# Minibinder variants against a bacterial GIY-YIG domain-containing protein

Target, a GIY-YIG domain-containing protein from bacteria: MSQDDRPEASRDGSAAAAEQPWFVYIIECSDGSFYTGITNDLERRQQQHNDGTGSRYTRSRRPVILRYHETCQSRSEALIRECSLRLLTRKQKEELVNRGKLNGDAA

Starting binder: SLSVEEQIALRWRQFLAVMRDYGFSEAETRHNASNFQILARGARIALRNGDPDSVDLYLSGIVAHIEDARALGERRQ

This is the structural model for those sequences.
């Protein structure tokens, strides 16, 4: 059973220059494993993972599917949340992903 | 250069100075300190795992955390 790995987060710009939203996210890889990361652009990051330029972990486990995200008010908040999510068990991550579906517009 | 623990210790002193100098409450200081320690834990785990890119990521997150608090304190003044 694969363990989620530390994601490489890429910053497009300086935090001092912009009030950009940051996201923490969970993607599901082709082998069913979860990968967590942060980004200021969810669509671009998902594309990077599926293009094989996202991270070492996801490159061999494509395609990936975005399963969960949270909006954070800063990069540091996203990193804090990412670290907390990485400590969750697989079951706890599944519960989080499924709760997000129940709270969002599934239809 | 400084070890990961020395960098965390340096940043901890800077964090406490921002809390004091900008008059953050005890509750605010505890909340921000908890978040500091989460990032420090991330850096320590990354170091133990031999993952220097993640070490750098979490240390930069600590710096960003301090600067976010400083910016908030400046806006309050």
């Amino acid at each position: 059973m694969s363990q989620d790995d530390r994601p490489e987060a890429s910053r497009d710009g300086s935090a001092a220059a912009a009030e950009q939203p940051w996201f923490v996210y969970i993607i599901e890889c082709s082998d069913g494993s979860f990968y967590t990361g942060i980004t200021n652009d969810l669509e671009r990051r998902q594309q990077q993972h599926n293009d094989g330029t996202g991270s070492r972990y996801t490159r061999s486990r494509r395609p990936v599917i975005l399963r969960y995200h949270e909006t954070c008010q800063s990069r540091s908040e996203a990193l804090i949340r990412e670290c907390s999510l990485r400590l969750l068990t697989r079951k706890q991550k599944e519960e989080l992903v499924n709760r997000g579906k129940l709270n969002g517009d599934a239809a | 250069s400084l070890s990961v623990e020395e960098q965390i210790a340096l940043r901890w002193r800077q964090f406490l100075a921002v809390m004091r100098d900008y008059g953050f409450s005890e509750a605010e200081t505890r909340h921000n300190a908890s978040n500091f320690q989460i990032l420090a834990r991330g850096a320590r785990i990354a170091l133990r795992n031999g993952d220097p890119d993640s070490v750098d990521l979490y240390l930069s997150g600590i710096v960003a955390h301090i600067e976010d608090a400083r910016a908030l304190g400046e806006r309050r003044q």

All structures and effects on binding described here are computed predictions, not measurements.

## Binder helices 2 and 3 around target L79 and I80

The binder bearing G61H is predicted to engage the target less tightly than the starting design, which remains the incumbent. G61, on helix 3, just grazes target R75, S76 and L79, and with histidine there the binder finds no reliable placement. Glycine has no side chain, so it probably permits a close approach that a ring would obstruct.

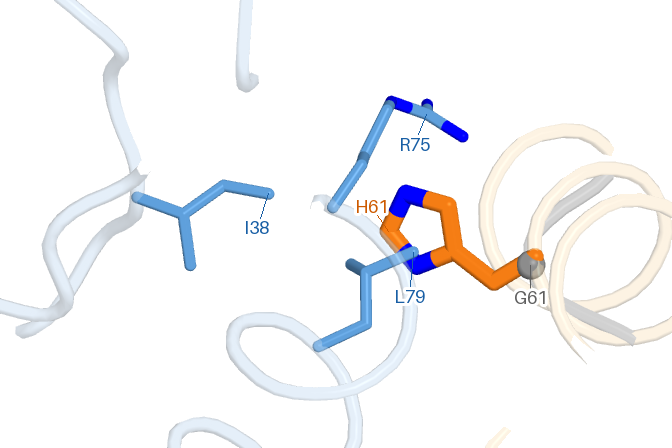
G61H laid onto the earlier pose, with the old residue gray, the new one orange and target I38, R75 and L79 blue. These views use one predicted model apiece and draw its polar contacts as dashes; a bond that most other predictions lack is treated as absent in the text.

For N35Y, on helix 2, the model expects binding to fall. The asparagine rests against target I80, whereas the tyrosine candidate cannot be docked with confidence. An aromatic ring can suit an isoleucine neighbor, so the trouble may be its size.

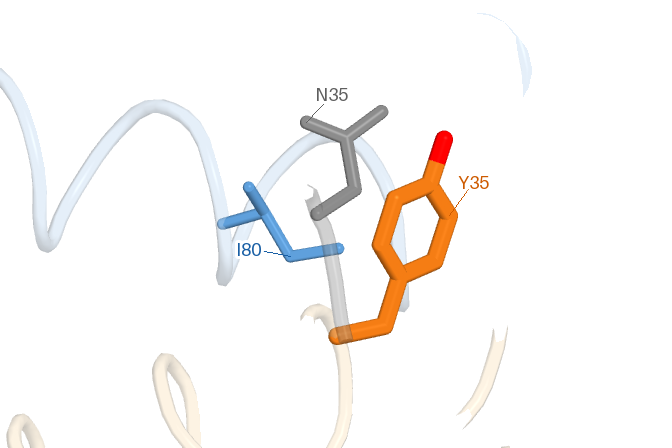
N35Y beside target I80.

N49D on the binder leaves predicted binding flat against the incumbent. Neither the amide nor the acid keeps up a contact with the target from this part of helix 2, which may be why the added charge goes unnoticed. N49 stays.

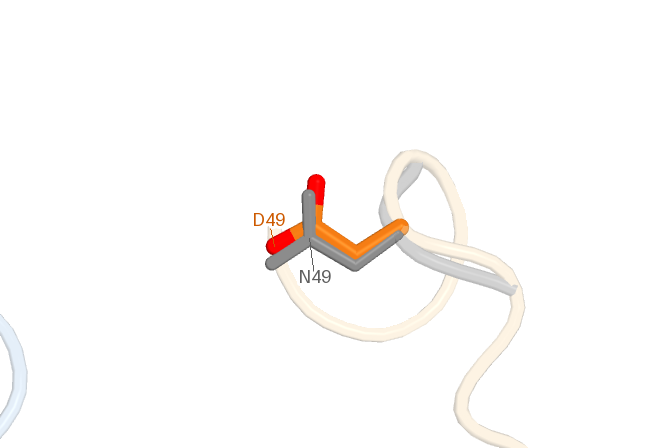
N49D, with the old binder laid onto the new pose and no target residue near enough to draw.

Introduced into the incumbent, H65Y produces no net change in computed binding. The helix 3 histidine only brushes target S76 and I80. Tyrosine settles against I80, but binder S60 loses its hydrogen bond to target R75. The two changes may offset each other, and the mutation is not kept.

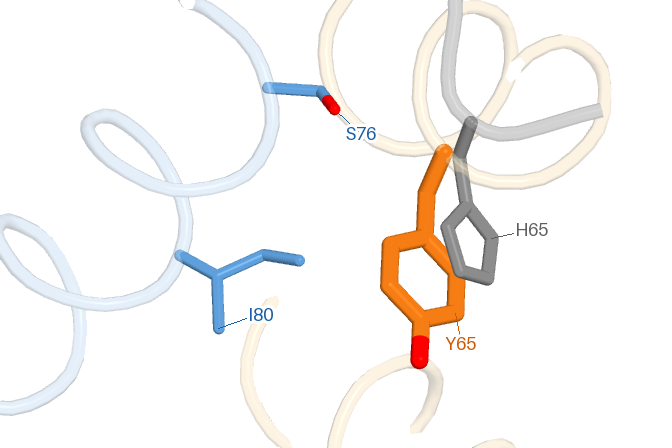
H65Y with target S76 and I80.

The binder bearing L57V is expected to engage the target about as tightly as the incumbent does. Leucine on helix 3 lies against target L79, while the shorter valine meets target P7 instead. Elsewhere, binder H65 gains contact with target I80 and binder S60 lets go of target R75. This looks like an even exchange, and L57 stays.

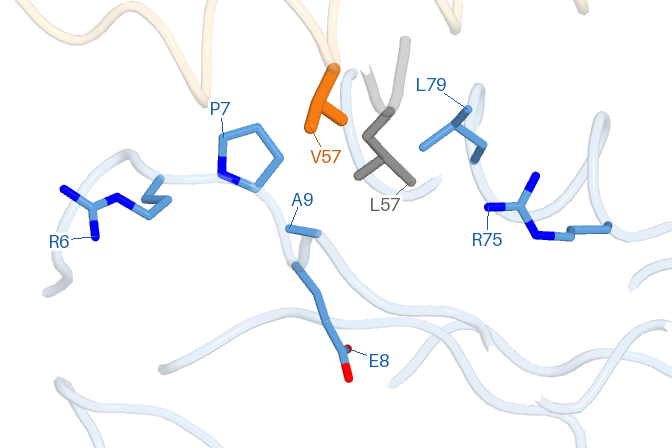
L57V with target R6, P7, E8, A9, R75 and L79.

## The patch around target C83, R86 and L87

For I38L+G42R, both on helix 2, the model expects binding to rise, and this candidate becomes the incumbent. Binder I38 sits against target I80 and C83, whereas L38 reaches target L87 in a shifted pose. Where G42 hardly meets target C83, R42 lies along both C83 and R86. This brings positive charges close together, a cost that packing by arginine's long hydrocarbon stem may repay. Binder H65 also gains contact with target I80, while binder S60 loses its bond to target R75. Neither mutation is tested alone, so the credit belongs to the pair.

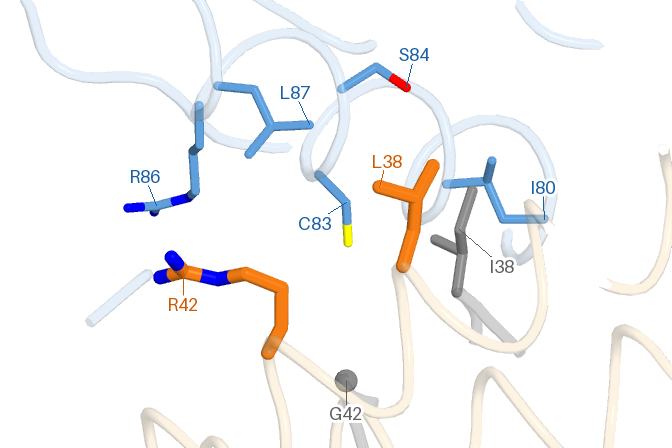
I38L+G42R with target I80, C83, S84, R86 and L87.

Y58A on the binder sends predicted binding far below the incumbent's. The helix 3 tyrosine covers target L79 and C83, and cutting it back to a methyl group leaves no dependable pose. The ring appears to supply hydrophobic surface that is central to the interface.

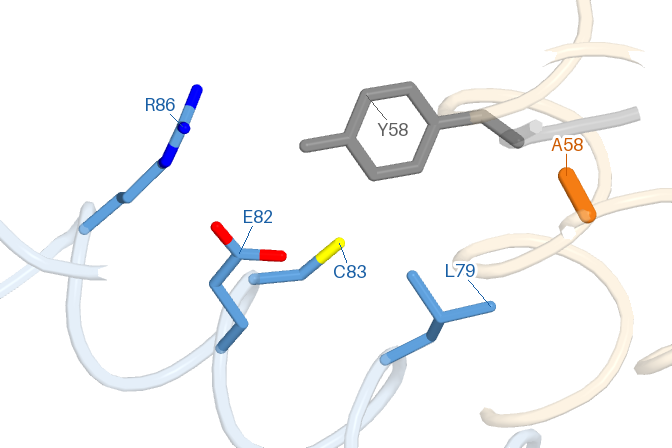
Y58A with target L79, E82, C83 and R86.

Introduced into the incumbent, L38F+D53S produces a large loss in modelled binding. Binder L38 leans on target L87, while D53 on helix 3 has no lasting contact. With both replaced, the binder's placement becomes uncertain. Crowding by the rigid phenyl ring is plausible, though an effect of removing the aspartate cannot be excluded.

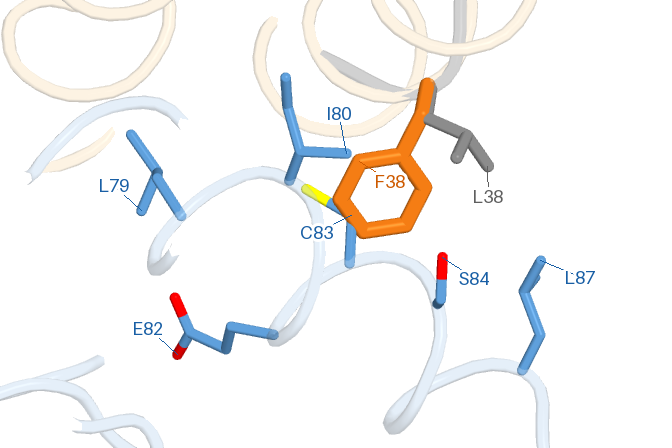
L38F laid onto the earlier pose, with target L79, I80, E82, C83, S84 and L87.

The binder bearing L38M+L39R is predicted to engage the target far less tightly than the incumbent does. Binder L38 normally meets target L87, and L39 nestles against target L79 and I80, but this candidate yields no trustworthy complex. Burying arginine's charge among nonpolar side chains would be costly, although the flexible methionine may contribute too.

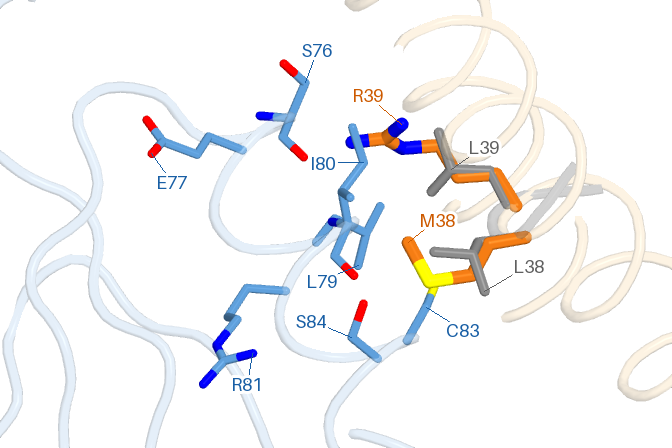
L38M+L39R laid onto the earlier pose, with target S76, E77, L79, I80, R81, C83 and S84.

For L38V+S54W, the model expects binding to fall. The pose shifts, and the smaller valine touches target C83 where leucine touches L87. On helix 3, S54 has no regular partner, but tryptophan reaches target D5, R6, P7 and R86. Binder S60 also regains its bond to target R75. Added contact evidently need not help, perhaps because much of it here involves the target's polar, possibly mobile N-terminal stretch.

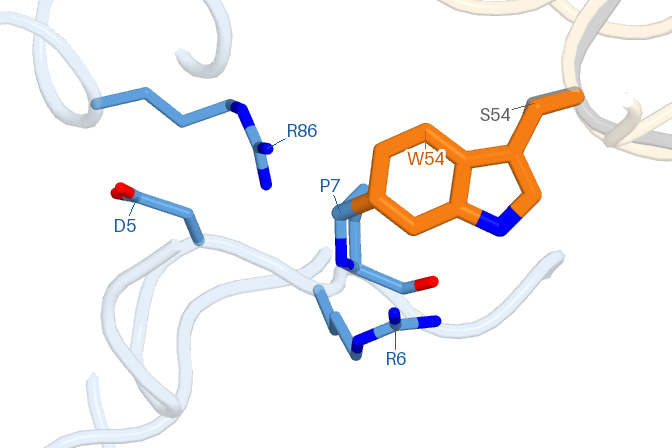
S54W with target D5, R6, P7 and R86, the old binder laid onto the new pose.

S54Y+G61P on the binder takes computed binding sharply down from the incumbent's level. Beforehand, S54 makes no persistent contact and G61 skims target S76 and L79; afterward, no pose is convincing. Proline lacks the backbone hydrogen that a helix needs and adds bulk where histidine also fares poorly. It is the likelier culprit, though the tyrosine's share is unknown.

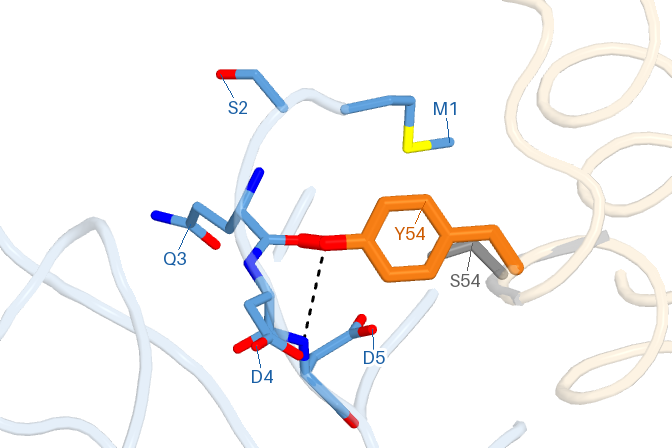
S54Y with target M1, S2, Q3, D4 and D5.

## The flank of helix 2 and the polar edge at target S74 and S76

Introduced into the incumbent, S34Y produces a gain in predicted binding and is carried forward. Neither serine nor tyrosine at this helix 2 position holds a consistent contact with the target. The differences appear on helix 3, where binder Y58 gains a hydrogen bond to target E82 and binder S60 recovers its bond to target R75. The larger residue might adjust how the binder's helices sit, but the contacts do not reveal how.

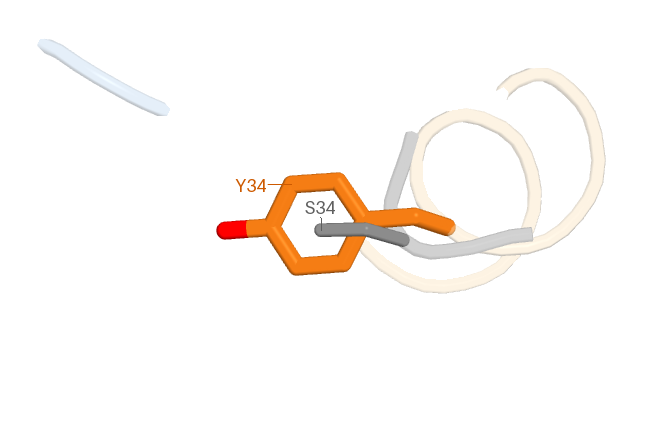
S34Y, with no target residue close enough to draw.

The binder bearing A64G+D68E is expected to engage the target more tightly than the incumbent does, and it takes over. Both positions are on helix 3. Glycine, like alanine, only grazes target S76. D68 hydrogen-bonds to target S74 and S76, whereas the longer E68 bonds to S74 alone. These contacts do not explain the gain. Losing a methyl group and lengthening the acid may let the helix sit more comfortably, but the two effects cannot be separated.

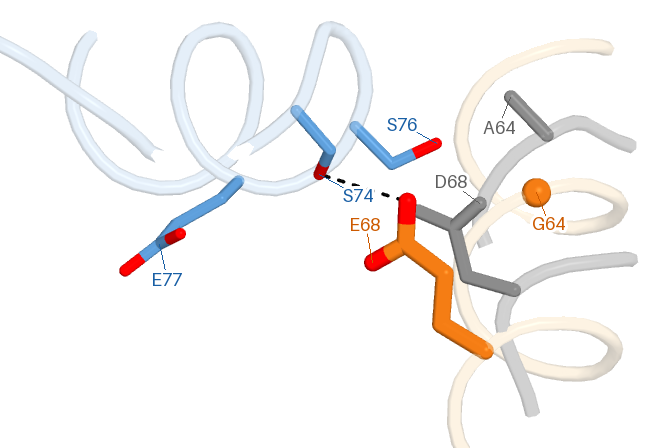
A64G+D68E with target S74, S76 and E77.

## Helices 2 and 3 along the target helix from S76 to L87

For R42V+Y58K, the model expects binding to fall. V42 keeps contact with target C83 and trades R86 for L87, which binder R41 now touches too. K58 still meets target C83 and forms a salt bridge with E82, but it gives up tyrosine's contact with target L79 and places a positive charge near R86. The salt bridge seems too little to make up for the combined changes in packing.

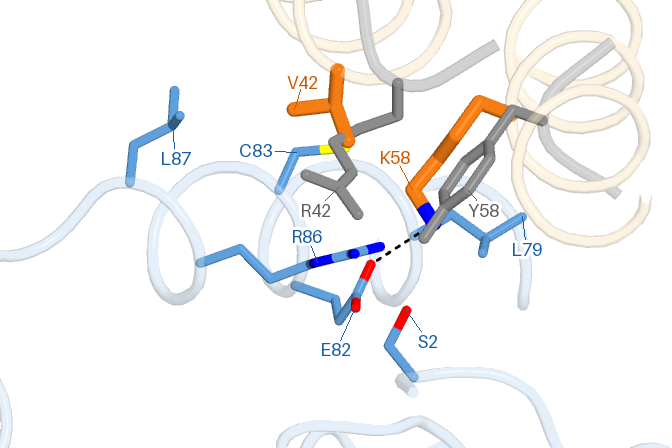
R42V+Y58K with target S2, L79, E82, C83, R86 and L87.

A33E on the binder leaves modelled binding level with the incumbent's. This helix 2 position has no stable target partner as either alanine or glutamate, so the new charge presumably has little to act on. A33 is retained.

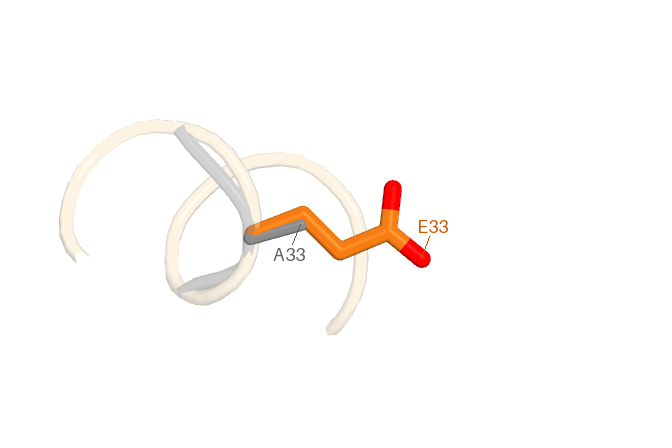
A33E, with the old binder laid onto the new pose and no target residue within drawing range.

Introduced into the incumbent, Y58L+G64T produces a large loss in expected binding. Binder Y58 spans target L79 and C83 and bonds to E82, while G64 lightly touches target S76. The candidate has no well-defined docking. Leucine is hydrophobic but lacks tyrosine's reach and hydroxyl, and threonine adds a branched side chain where space may be short. Either could be responsible.

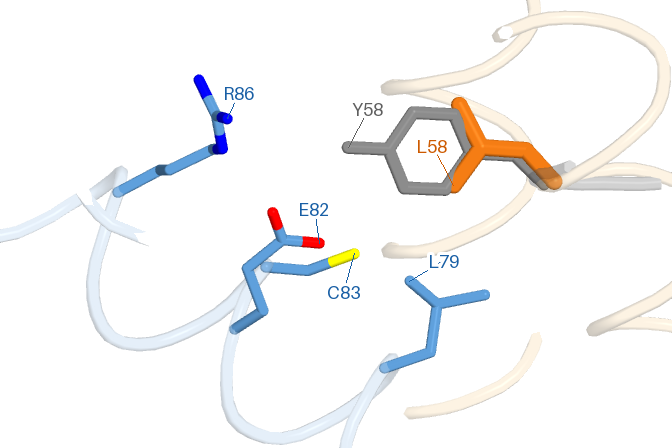
Y58L laid onto the earlier pose, with target L79, E82, C83 and R86.

The binder bearing L39F+E68D is predicted to engage the target far less tightly than the incumbent does. L39 fits against target L79 and I80, and E68 bonds to target S74, but the mutated complex is too uncertain to assign new contacts. Earlier incumbents dock with D68, so suspicion leans toward the bulky phenylalanine, although it is not tested alone.

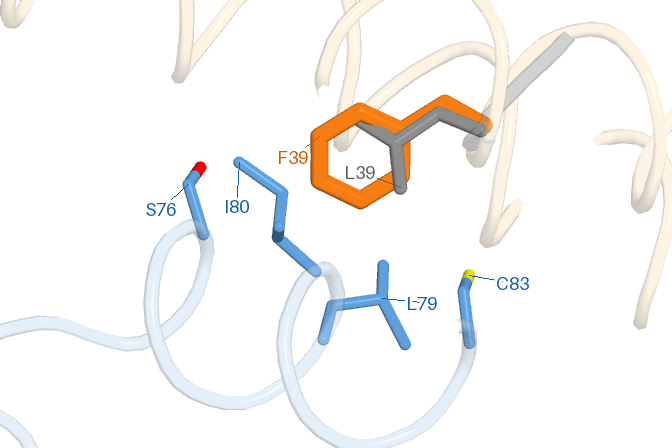
L39F laid onto the earlier pose, with target S76, L79, I80 and C83.

For R42Y+Y58M, the model expects binding to fall steeply. The binder adopts a different pose, with Y42 against target C83, S84 and L87 in place of arginine's C83 and R86. M58 meets target C83 and L87, losing tyrosine's contact with L79 and its bond to E82. Removing the positive charge beside target R86 apparently does not compensate.

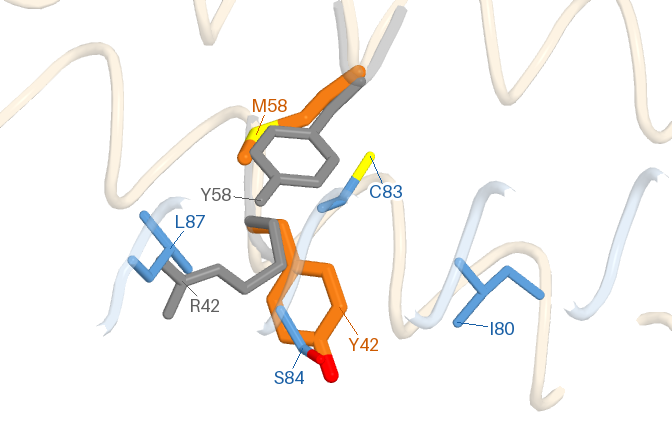
R42Y+Y58M with target I80, C83, S84 and L87, the old binder laid onto the new pose.

## The interface as a whole

The best design carries S34Y+I38L+G42R+A64G+D68E. It is predicted to bind far better than the start, with a confidently modelled interface.

Its sequence: SLSVEEQIALRWRQFLAVMRDYGFSEAETRHNAYNFQLLARRARIALRNGDPDSVDLYLSGIVGHIEEARALGERRQ

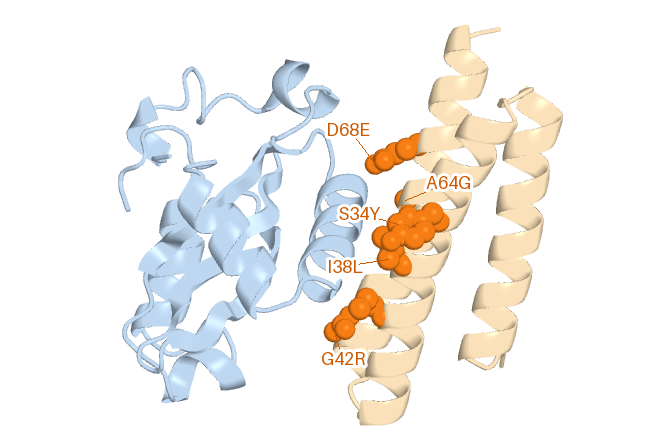
The final complex, with the target pale blue, the binder pale orange and side chains that differ from the start as orange spheres.

The predictions favor a binder that covers target L79, I80 and C83 with closely fitting side chains. Binder L39 and L57 meet target L79; binder N35, L39 and H65 meet target I80; and binder L38 now rests on target C83. Tyrosine suits binder position 58, offering a ring to target L79 and C83 and a hydroxyl to E82. Binder R42, favored together with L38, lies along target C83 and R86 despite the like charge.

At the polar edge, the predictions favor small residues and hydrogen bonding: binder S60 to target R75, the backbone of binder G61 to target S76, and binder E68, introduced with G64, to target S74. Binder Y34 seems to help indirectly, while positions 33 and 49 accept acids without benefit.

They disfavor bulk at binder positions 35 and 61 and loss of the ring at 58. Candidates that replace L38 or L39, or put threonine at 64, also rank lower, though always with a second mutation present.